User: The target is a bacterial DUF4911 domain-containing protein.

Target sequence: MIHSPPSTSGNHLECLTRKVFRVDRRDIAYFRFTLESYAGMAMVTTLDPGPALVAVLIAPGCEDTVLEVVEALRQEEGLAIDAEKEIHNINKLL

Starting binder: MSKKEEFEKLLFELLKIAEKYKDMSGREKRRIKLMYRVQKKRAKTKEQIILAIKNVIKFLNALVKEYEGKEPNEDLRKLLKIAKKFLKELEEEQ

In silico complex, binder last:
Amino acid sequence: MIHSPPSTSGNHLECLTRKVFRVDRRDIAYFRFTLESYAGMAMVTTLDPGPALVAVLIAPGCEDTVLEVVEALRQEEGLAIDAEKEIHNINKLL
Amino acid sequence: MSKKEEFEKLLFELLKIAEKYKDMSGREKRRIKLMYRVQKKRAKTKEQIILAIKNVIKFLNALVKEYEGKEPNEDLRKLLKIAKKFLKELEEEQ
Repeated sequence: MIHSPPSTSGNHLECLTRKVFRVDRRDIAYFRFTLESYAGMAMVTTLDPGPALVAVLIAPGCEDTVLEVVEALRQEEGLAIDAEKEIHNINKLL
Repeated sequence: MSKKEEFEKLLFELLKIAEKYKDMSGREKRRIKLMYRVQKKRAKTKEQIILAIKNVIKFLNALVKEYEGKEPNEDLRKLLKIAKKFLKELEEEQ
């Protein structure tokens, strides 16, 4: 998937949002499976399998929904997930 | 009935299966409820509905295999057949 034309919308020049989470290594596969089961919403990449840092690349307009899914995994399923607050400001691009 | 309404009915049938059977794990019931909420919000256009039903079909295939030989399996198989027919109809309406 080299190119999907980004939609030009509103006053914001955002195509994709990237967020980093710390996810327990035992839960990475389930975290990824769950988020990627919603086509066109998010892609998950493991950054570091040791402490289990994962990046979630979020499609435009899907941030609230992705965060809702992540919170459901944390609260309802008991996955150990923490957001890496200091990283996501720099990662507006891949 | 509109294609959106047909899709929402299919999601509701999956939710009914989740609530009907004690054999279905609490994790699977929560995953189904989450899928219901997310896909209902996201599936607004025909293109989005096609993506959503493909995701539901993939999910149903996994459930059919997971519950092979158990009470929910027959209902899951019937719903999977309905979902595949719905996708075929959507794709033929170009």

All structures here are computed, and every verdict on binding comes from a predicted interface rather than a measurement.

The binder's Arg27 lies against target Tyr30 and forms a salt bridge with Glu77, while its Asn55 touches target Tyr38 and hydrogen-bonds to the backbone of Tyr38 and Ala39. Is R27P with N55H bad news for binding?

Reply: Yes, predicted binding falls, and the mutant has no reliable placement on the target. Proline removes a positive charge and may strain the helix, though either swap could be responsible.

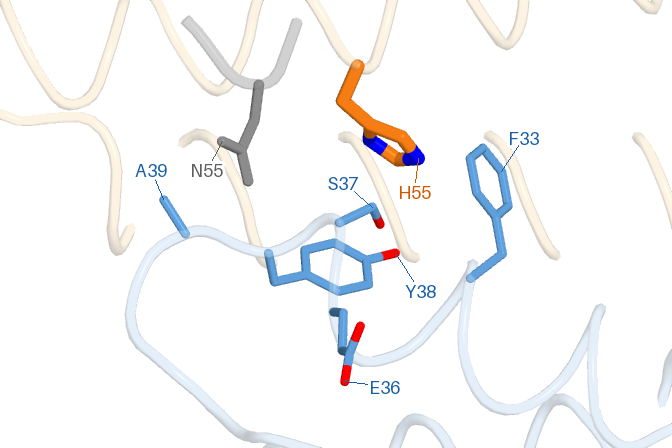
N55H near target Ser37, Tyr38 and Ala39, with the old side chain gray, the new one orange and target residues blue. Dashes in these pictures mark polar contacts in a single prediction; the description keeps to bonds found in a majority of the models.

User: Binder Lys41 pairs with target Glu68, and binder Leu51 grazes target Ala39. Say we make K41H and L51Q. Gain, loss or no real change?

Reply: A predicted loss, again without a dependable pose. Histidine is shorter than lysine and mostly uncharged, so it probably cannot keep the salt bridge, but L51Q may contribute too.

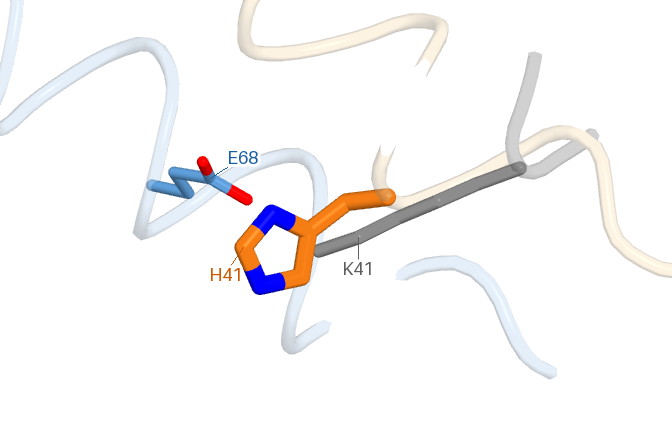
K41H beside target Glu68.

User: Binder Met35 rests on target Tyr38. True or false: M35Y changes binding very little.

Reply: False; predicted binding improves. Tyr35 still rests on Tyr38, and its backbone now hydrogen-bonds to that residue. Binder Phe59 picks up target Ser37, while binder Arg42 loses its bond to the target's Ala39 backbone. An aromatic ring may seat the helix better than flexible methionine does. M35Y is carried forward.

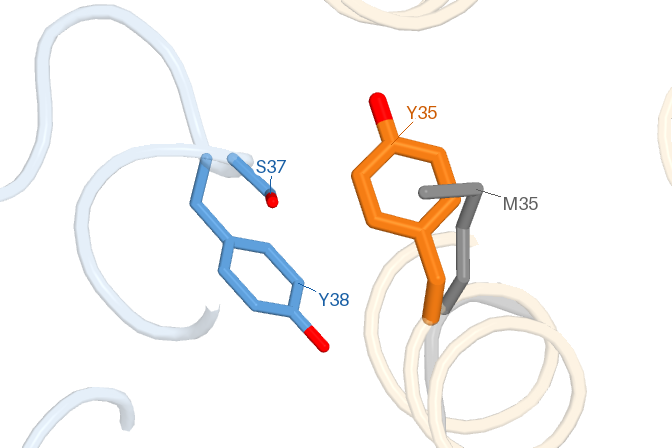
M35Y with target Ser37 and Tyr38.

User: In that design, Ile49 and Leu51 of the binder's third helix make no lasting target contact. Real talk, is I49V with L51A bad news?

Reply: No, good news: predicted binding rises. Neither smaller side chain holds on to the target, so the contacts don't explain the gain or which swap supplies it. Both join the best design so far.

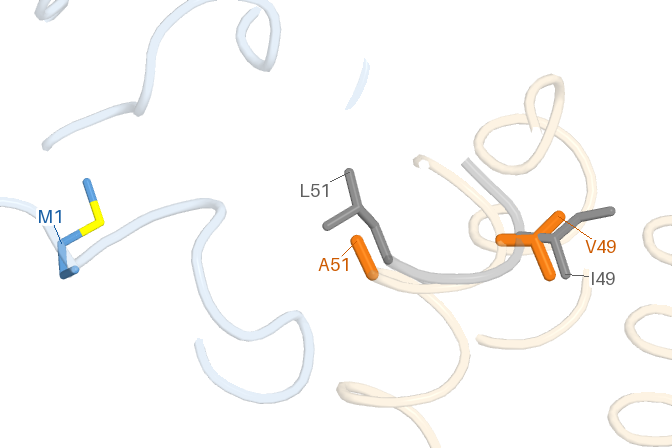
I49V and L51A, with target Met1.

User: Binder Arg31 touches target Phe33 and hydrogen-bonds to Ser37, and binder Leu34 sits on target Ala72. Is R31G with L34R a gain or a loss?

Reply: Seemingly a large loss, by prediction. Gly31 makes no lasting contact, while Arg34 bonds to target Tyr30 and forms salt bridges with Glu76 and Glu77. Binder Arg37 switches from target Glu76 to Glu68, and the Tyr35 backbone bond disappears. The new charge pairs apparently cannot make up for the lost packing, and glycine may also loosen the helix.

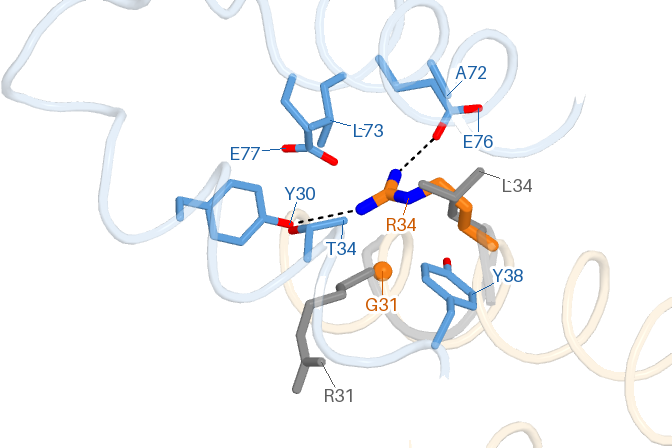
R31G and L34R near target Tyr30, Ala72, Glu76 and Glu77.

User: Binder Arg27 and Arg30 both pair with target Glu77, and Arg27 also leans on target Tyr30. Is R27L with R30K bad news?

Reply: Yes, predicted binding drops sharply, and no convincing complex emerges. Lysine keeps its charge whereas leucine has none, which makes R27L the likelier cause, although this pair cannot separate them.

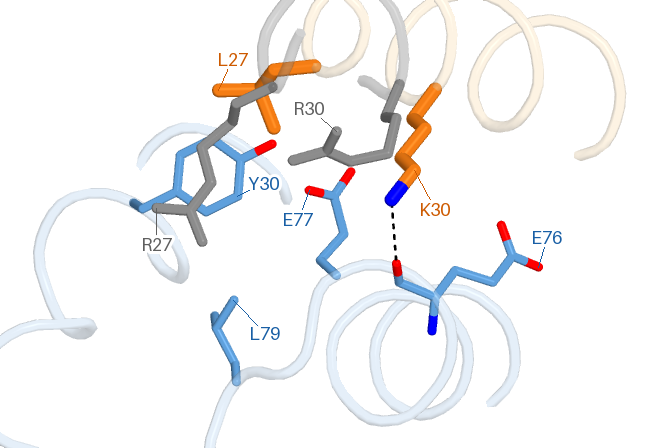
R27L and R30K near target Tyr30, Glu76 and Glu77.

User: Say we combine R27L, at that same Tyr30 and Glu77 contact, with R42F, where the binder's arginine lies against target Thr65. Gain, loss or no real change?

Reply: A large predicted loss, with no trustworthy pose. Both ends of the binder's second helix trade a long, charged side chain for a hydrophobic one, and either could be the problem.

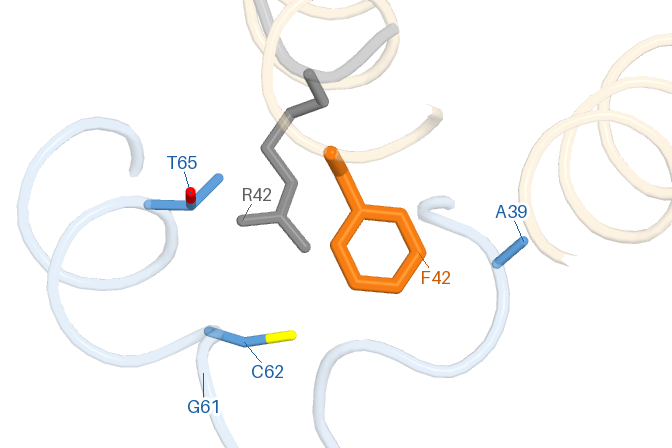
R42F near target Ala39, Cys62 and Thr65.

User: Binder Gln39 touches target Tyr38. True or false: Q39K changes binding very little.

Reply: False; predicted binding deteriorates badly, and the binder's placement becomes uncertain. A charge may be poorly tolerated where a neutral amide sat against the tyrosine.

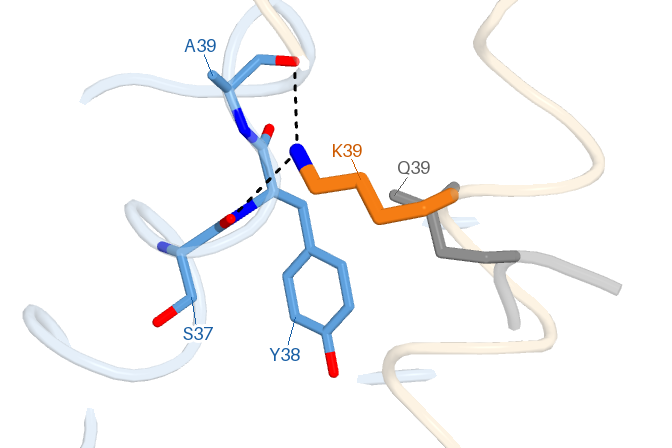
Q39K with target Ser37, Tyr38 and Ala39.

User: Binder Tyr35 has its packing and backbone bond with target Tyr38, and binder Lys58 only brushes target Ala39. Real talk, is Y35L with K58L bad news?

Reply: Yes, predicted binding suffers greatly, with no reliable pose. Since tyrosine also beats methionine at position 35, losing the ring is a plausible cause, but K58L may share the blame.

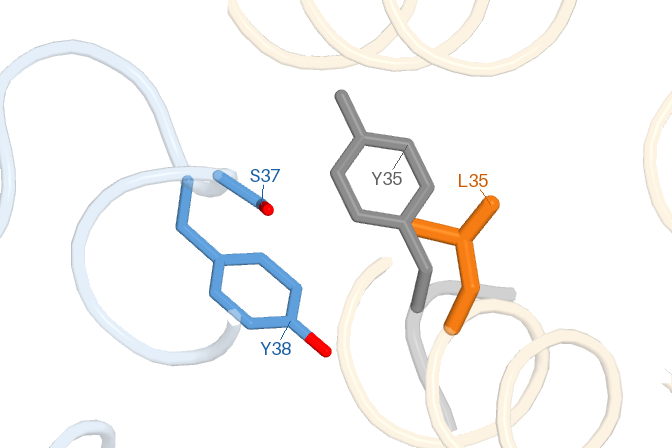
Y35L beside target Ser37 and Tyr38.

User: Binder Val38 nestles against target Tyr38. Is V38I a gain or a loss?

Reply: Seemingly a loss in the prediction. Ile38 keeps that contact and also reaches target Thr65, Glu68 and Val69, so touching more residues does not mean fitting better. The extra methyl group may crowd a space that valine already fills.

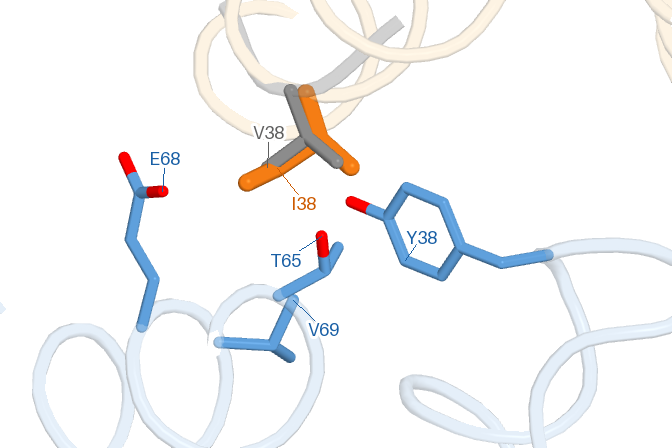
V38I among target Tyr38, Thr65, Glu68 and Val69.

User: Binder Arg42 lies against target Thr65. Is R42A alone bad news?

Reply: Yes, it brings a steep predicted decline and no dependable pose. This isolates Arg42 as important despite its modest contact. Alanine probably cannot reach Thr65, and the failed mutant containing R42F hints that bulk alone may not suffice.

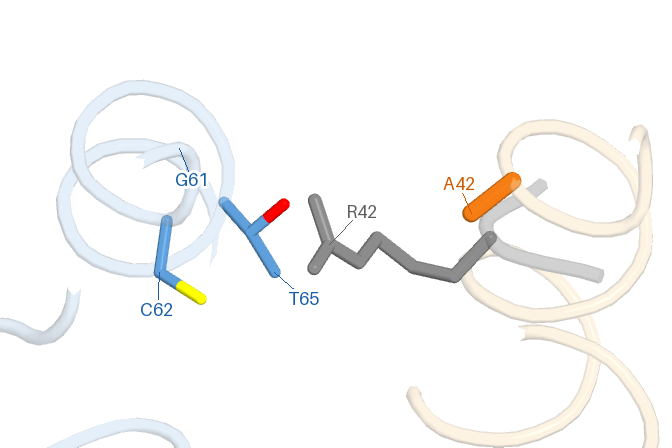
R42A laid onto the earlier design's pose, near target Gly61, Cys62 and Thr65.

User: Binder Leu34 sits on target Ala72. Say we make L34M. Gain, loss or no real change?

Reply: A large predicted loss. Met34 touches target Val69 instead. Binder Arg42 gains contacts with target Ala39 and Met41, but binder Arg31, Tyr35 and Asn55 each lose a hydrogen bond. Leucine's branched shape seems to position the helix in a way that longer methionine does not, consistent with the earlier arginine mutant.

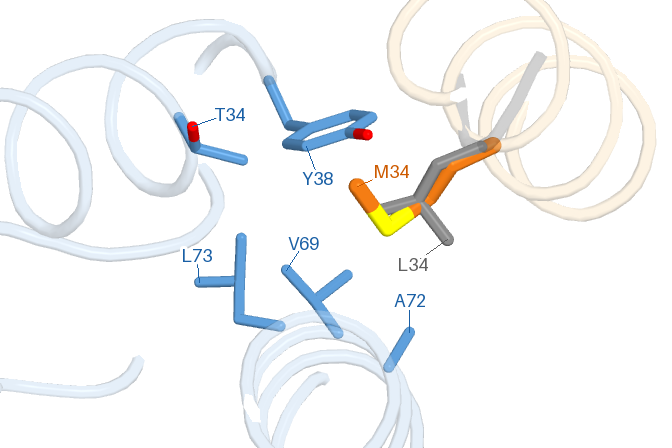
L34M among target Tyr38, Val69, Ala72 and Leu73.

User: Binder Arg31 contacts target Phe33 and bonds to Ser37. True or false: R31K changes binding very little.

Reply: False; predicted binding deteriorates severely. Lys31 still touches Phe33 but makes no bond to Ser37. Despite some new contacts elsewhere, the binder also loses its Tyr35 backbone bond and Phe59's contact with Ser37. Charge alone is evidently insufficient, and arginine's flat, hydrogen-bonding tip probably matters.

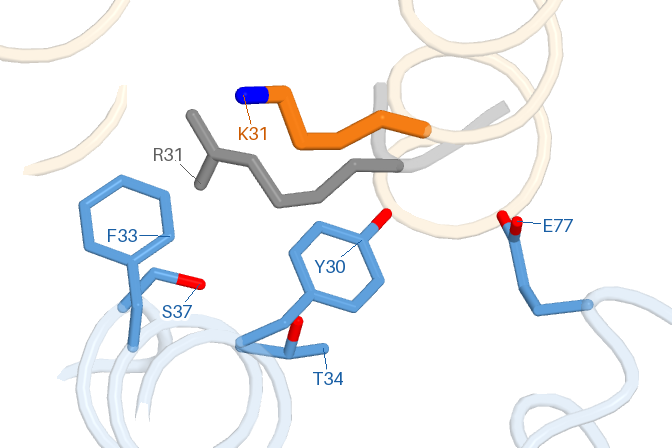
R31K near target Tyr30, Phe33 and Ser37.

User: Binder Arg27 spans target Tyr30 and Glu77. Real talk, is R27Y alone bad news?

Reply: Yes, predicted binding suffers heavily, and the pose is unresolved. Tyrosine could in principle stack on Tyr30 but cannot form the salt bridge. Proline and leucine are uncharged too, so all these replacements are consistent with a need for arginine's pairing with Glu77.

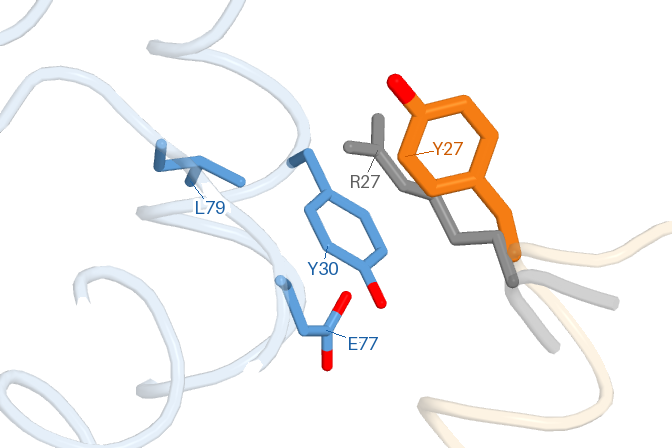
R27Y near target Tyr30, Glu77 and Leu79.

User: Ile17, in the binder's first helix, has no lasting contact with the target. Is I17A a gain or a loss?

Reply: Seemingly a gain, as predicted binding improves. Ala17 is also away from the target, so contacts offer no explanation; a change in the binder's own packing is one possibility. I17A becomes part of the best design so far.

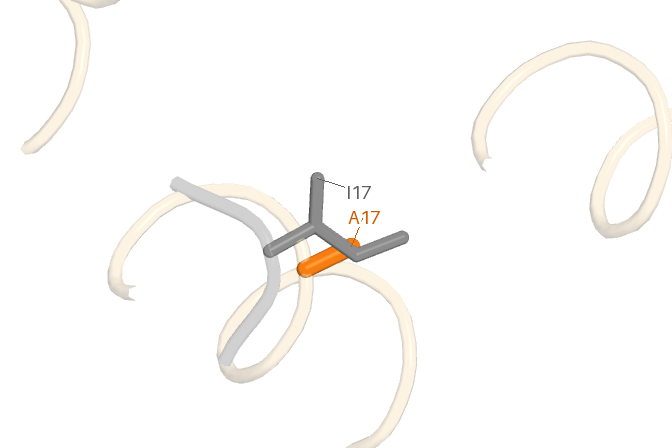
I17A, with no target residue close enough to be drawn.

User: Binder Met24 is in a loop with no stable target contact, and binder Gln39 touches target Tyr38. Is M24F with Q39E bad news?

Reply: Yes, predicted binding is much weaker. Phe24 makes no stable contact either. Glu39 keeps Tyr38 and bonds to the target's Ala39 backbone, as binder Arg42 now does, but binder Arg31, Tyr35 and Asn55 lose hydrogen bonds. Together with Q39K, this suggests that position 39 dislikes either charge, though M24F could contribute.

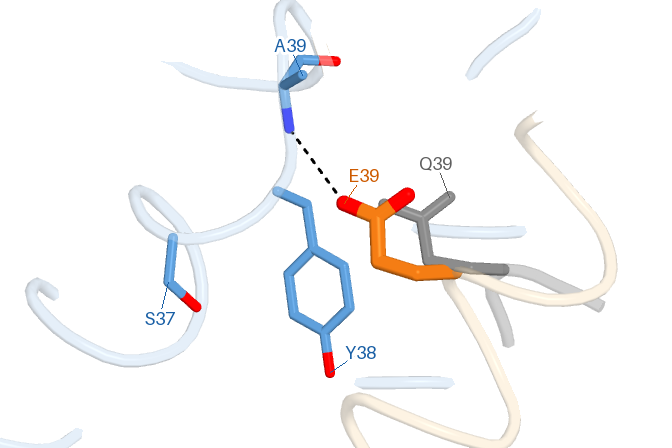
Q39E beside target Ser37, Tyr38 and Ala39.

User: In the best design so far, binder Arg31 touches target Tyr30 and Phe33 and bonds to Ser37. Say we make R31F. Gain, loss or no real change?

Reply: A predicted loss. Phe31 lies against target Phe33, Thr34 and Ser37, but its ring cannot supply arginine's hydrogen bond, and the Tyr35 backbone bond goes too. The setback is milder than with lysine, perhaps because a flat ring preserves some of arginine's packing.

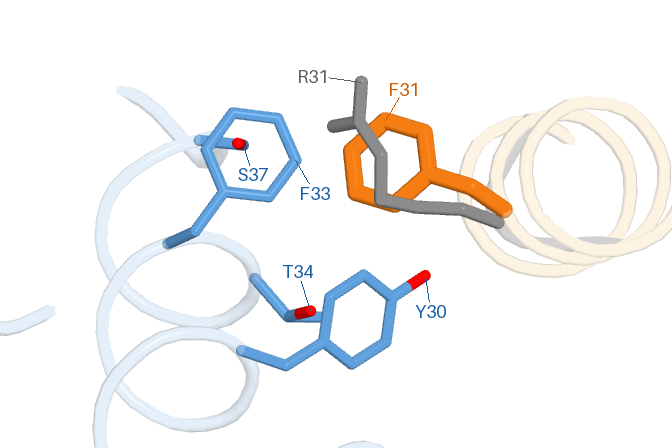
R31F among target Tyr30, Phe33, Thr34 and Ser37.

User: Binder Asn55 and Lys58 both touch target Ala39, and Asn55 bonds to its backbone. True or false: N55Q with K58E changes binding very little.

Reply: False; predicted binding deteriorates. Both new residues keep those contacts and Gln55 adds target Tyr38, but binder Tyr35 loses its backbone bond while gaining contact with Ser37. The longer amide may nudge the binder aside, or the reversed charge may suit this acidic surface poorly; the swaps cannot be told apart here.

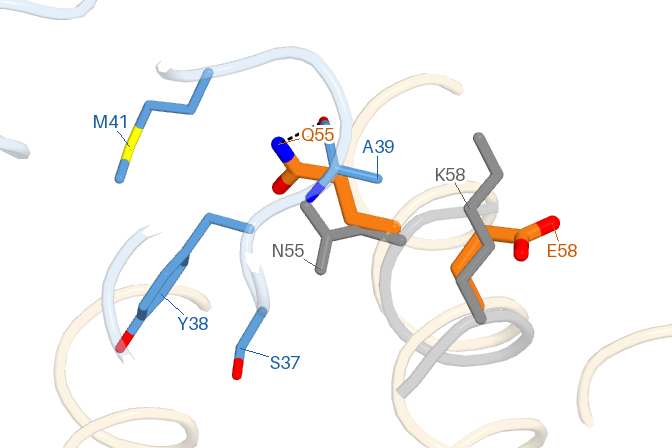
N55Q and K58E near target Ser37, Tyr38, Ala39 and Met41.

User: Which design comes out best, and what does this target want?

Reply: The best carries I17A, M35Y, I49V and L51A. Its modelled interface is confident, and its predicted binding is far better than at the start.

Final binder: MSKKEEFEKLLFELLKAAEKYKDMSGREKRRIKLYYRVQKKRAKTKEQVIAAIKNVIKFLNALVKEYEGKEPNEDLRKLLKIAKKFLKELEEEQ

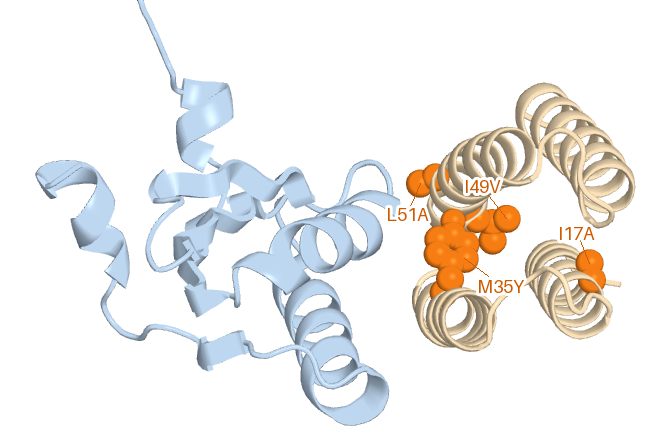
The final complex, with the target pale blue, the binder pale orange and the side chains changed from the start as orange spheres.

The predictions favor a binder whose second helix carries most of the interface, with positive side chains facing the target's glutamates: Arg27 and Arg30 at Glu77, Arg37 at Glu76 and Lys41 at Glu68. Single swaps support arginine at binder positions 27, 31 and 42, with Arg31 meeting target Tyr30, Phe33 and Ser37, and Arg42 meeting Thr65.

In the middle, they favor a close fit: binder Leu34 on target Ala72, and an aromatic Tyr35, a small Val38 and a neutral Gln39 around target Tyr38. From the binder's third helix, Asn55 and Lys58 meet target Ala39 and Phe59 meets Ser37, though none is tested alone. Smaller side chains at binder position 17, and at 49 and 51 together, help for reasons the contacts don't reveal.

The predictions argue against replacing those arginines, even with lysine at 31, lengthening the side chains at 34 or 38, or putting a charge at 39. Extra contacts are no guarantee of a gain, and every mutant seen to lose the bond from the binder's Tyr35 backbone to target Tyr38 is predicted to bind less well.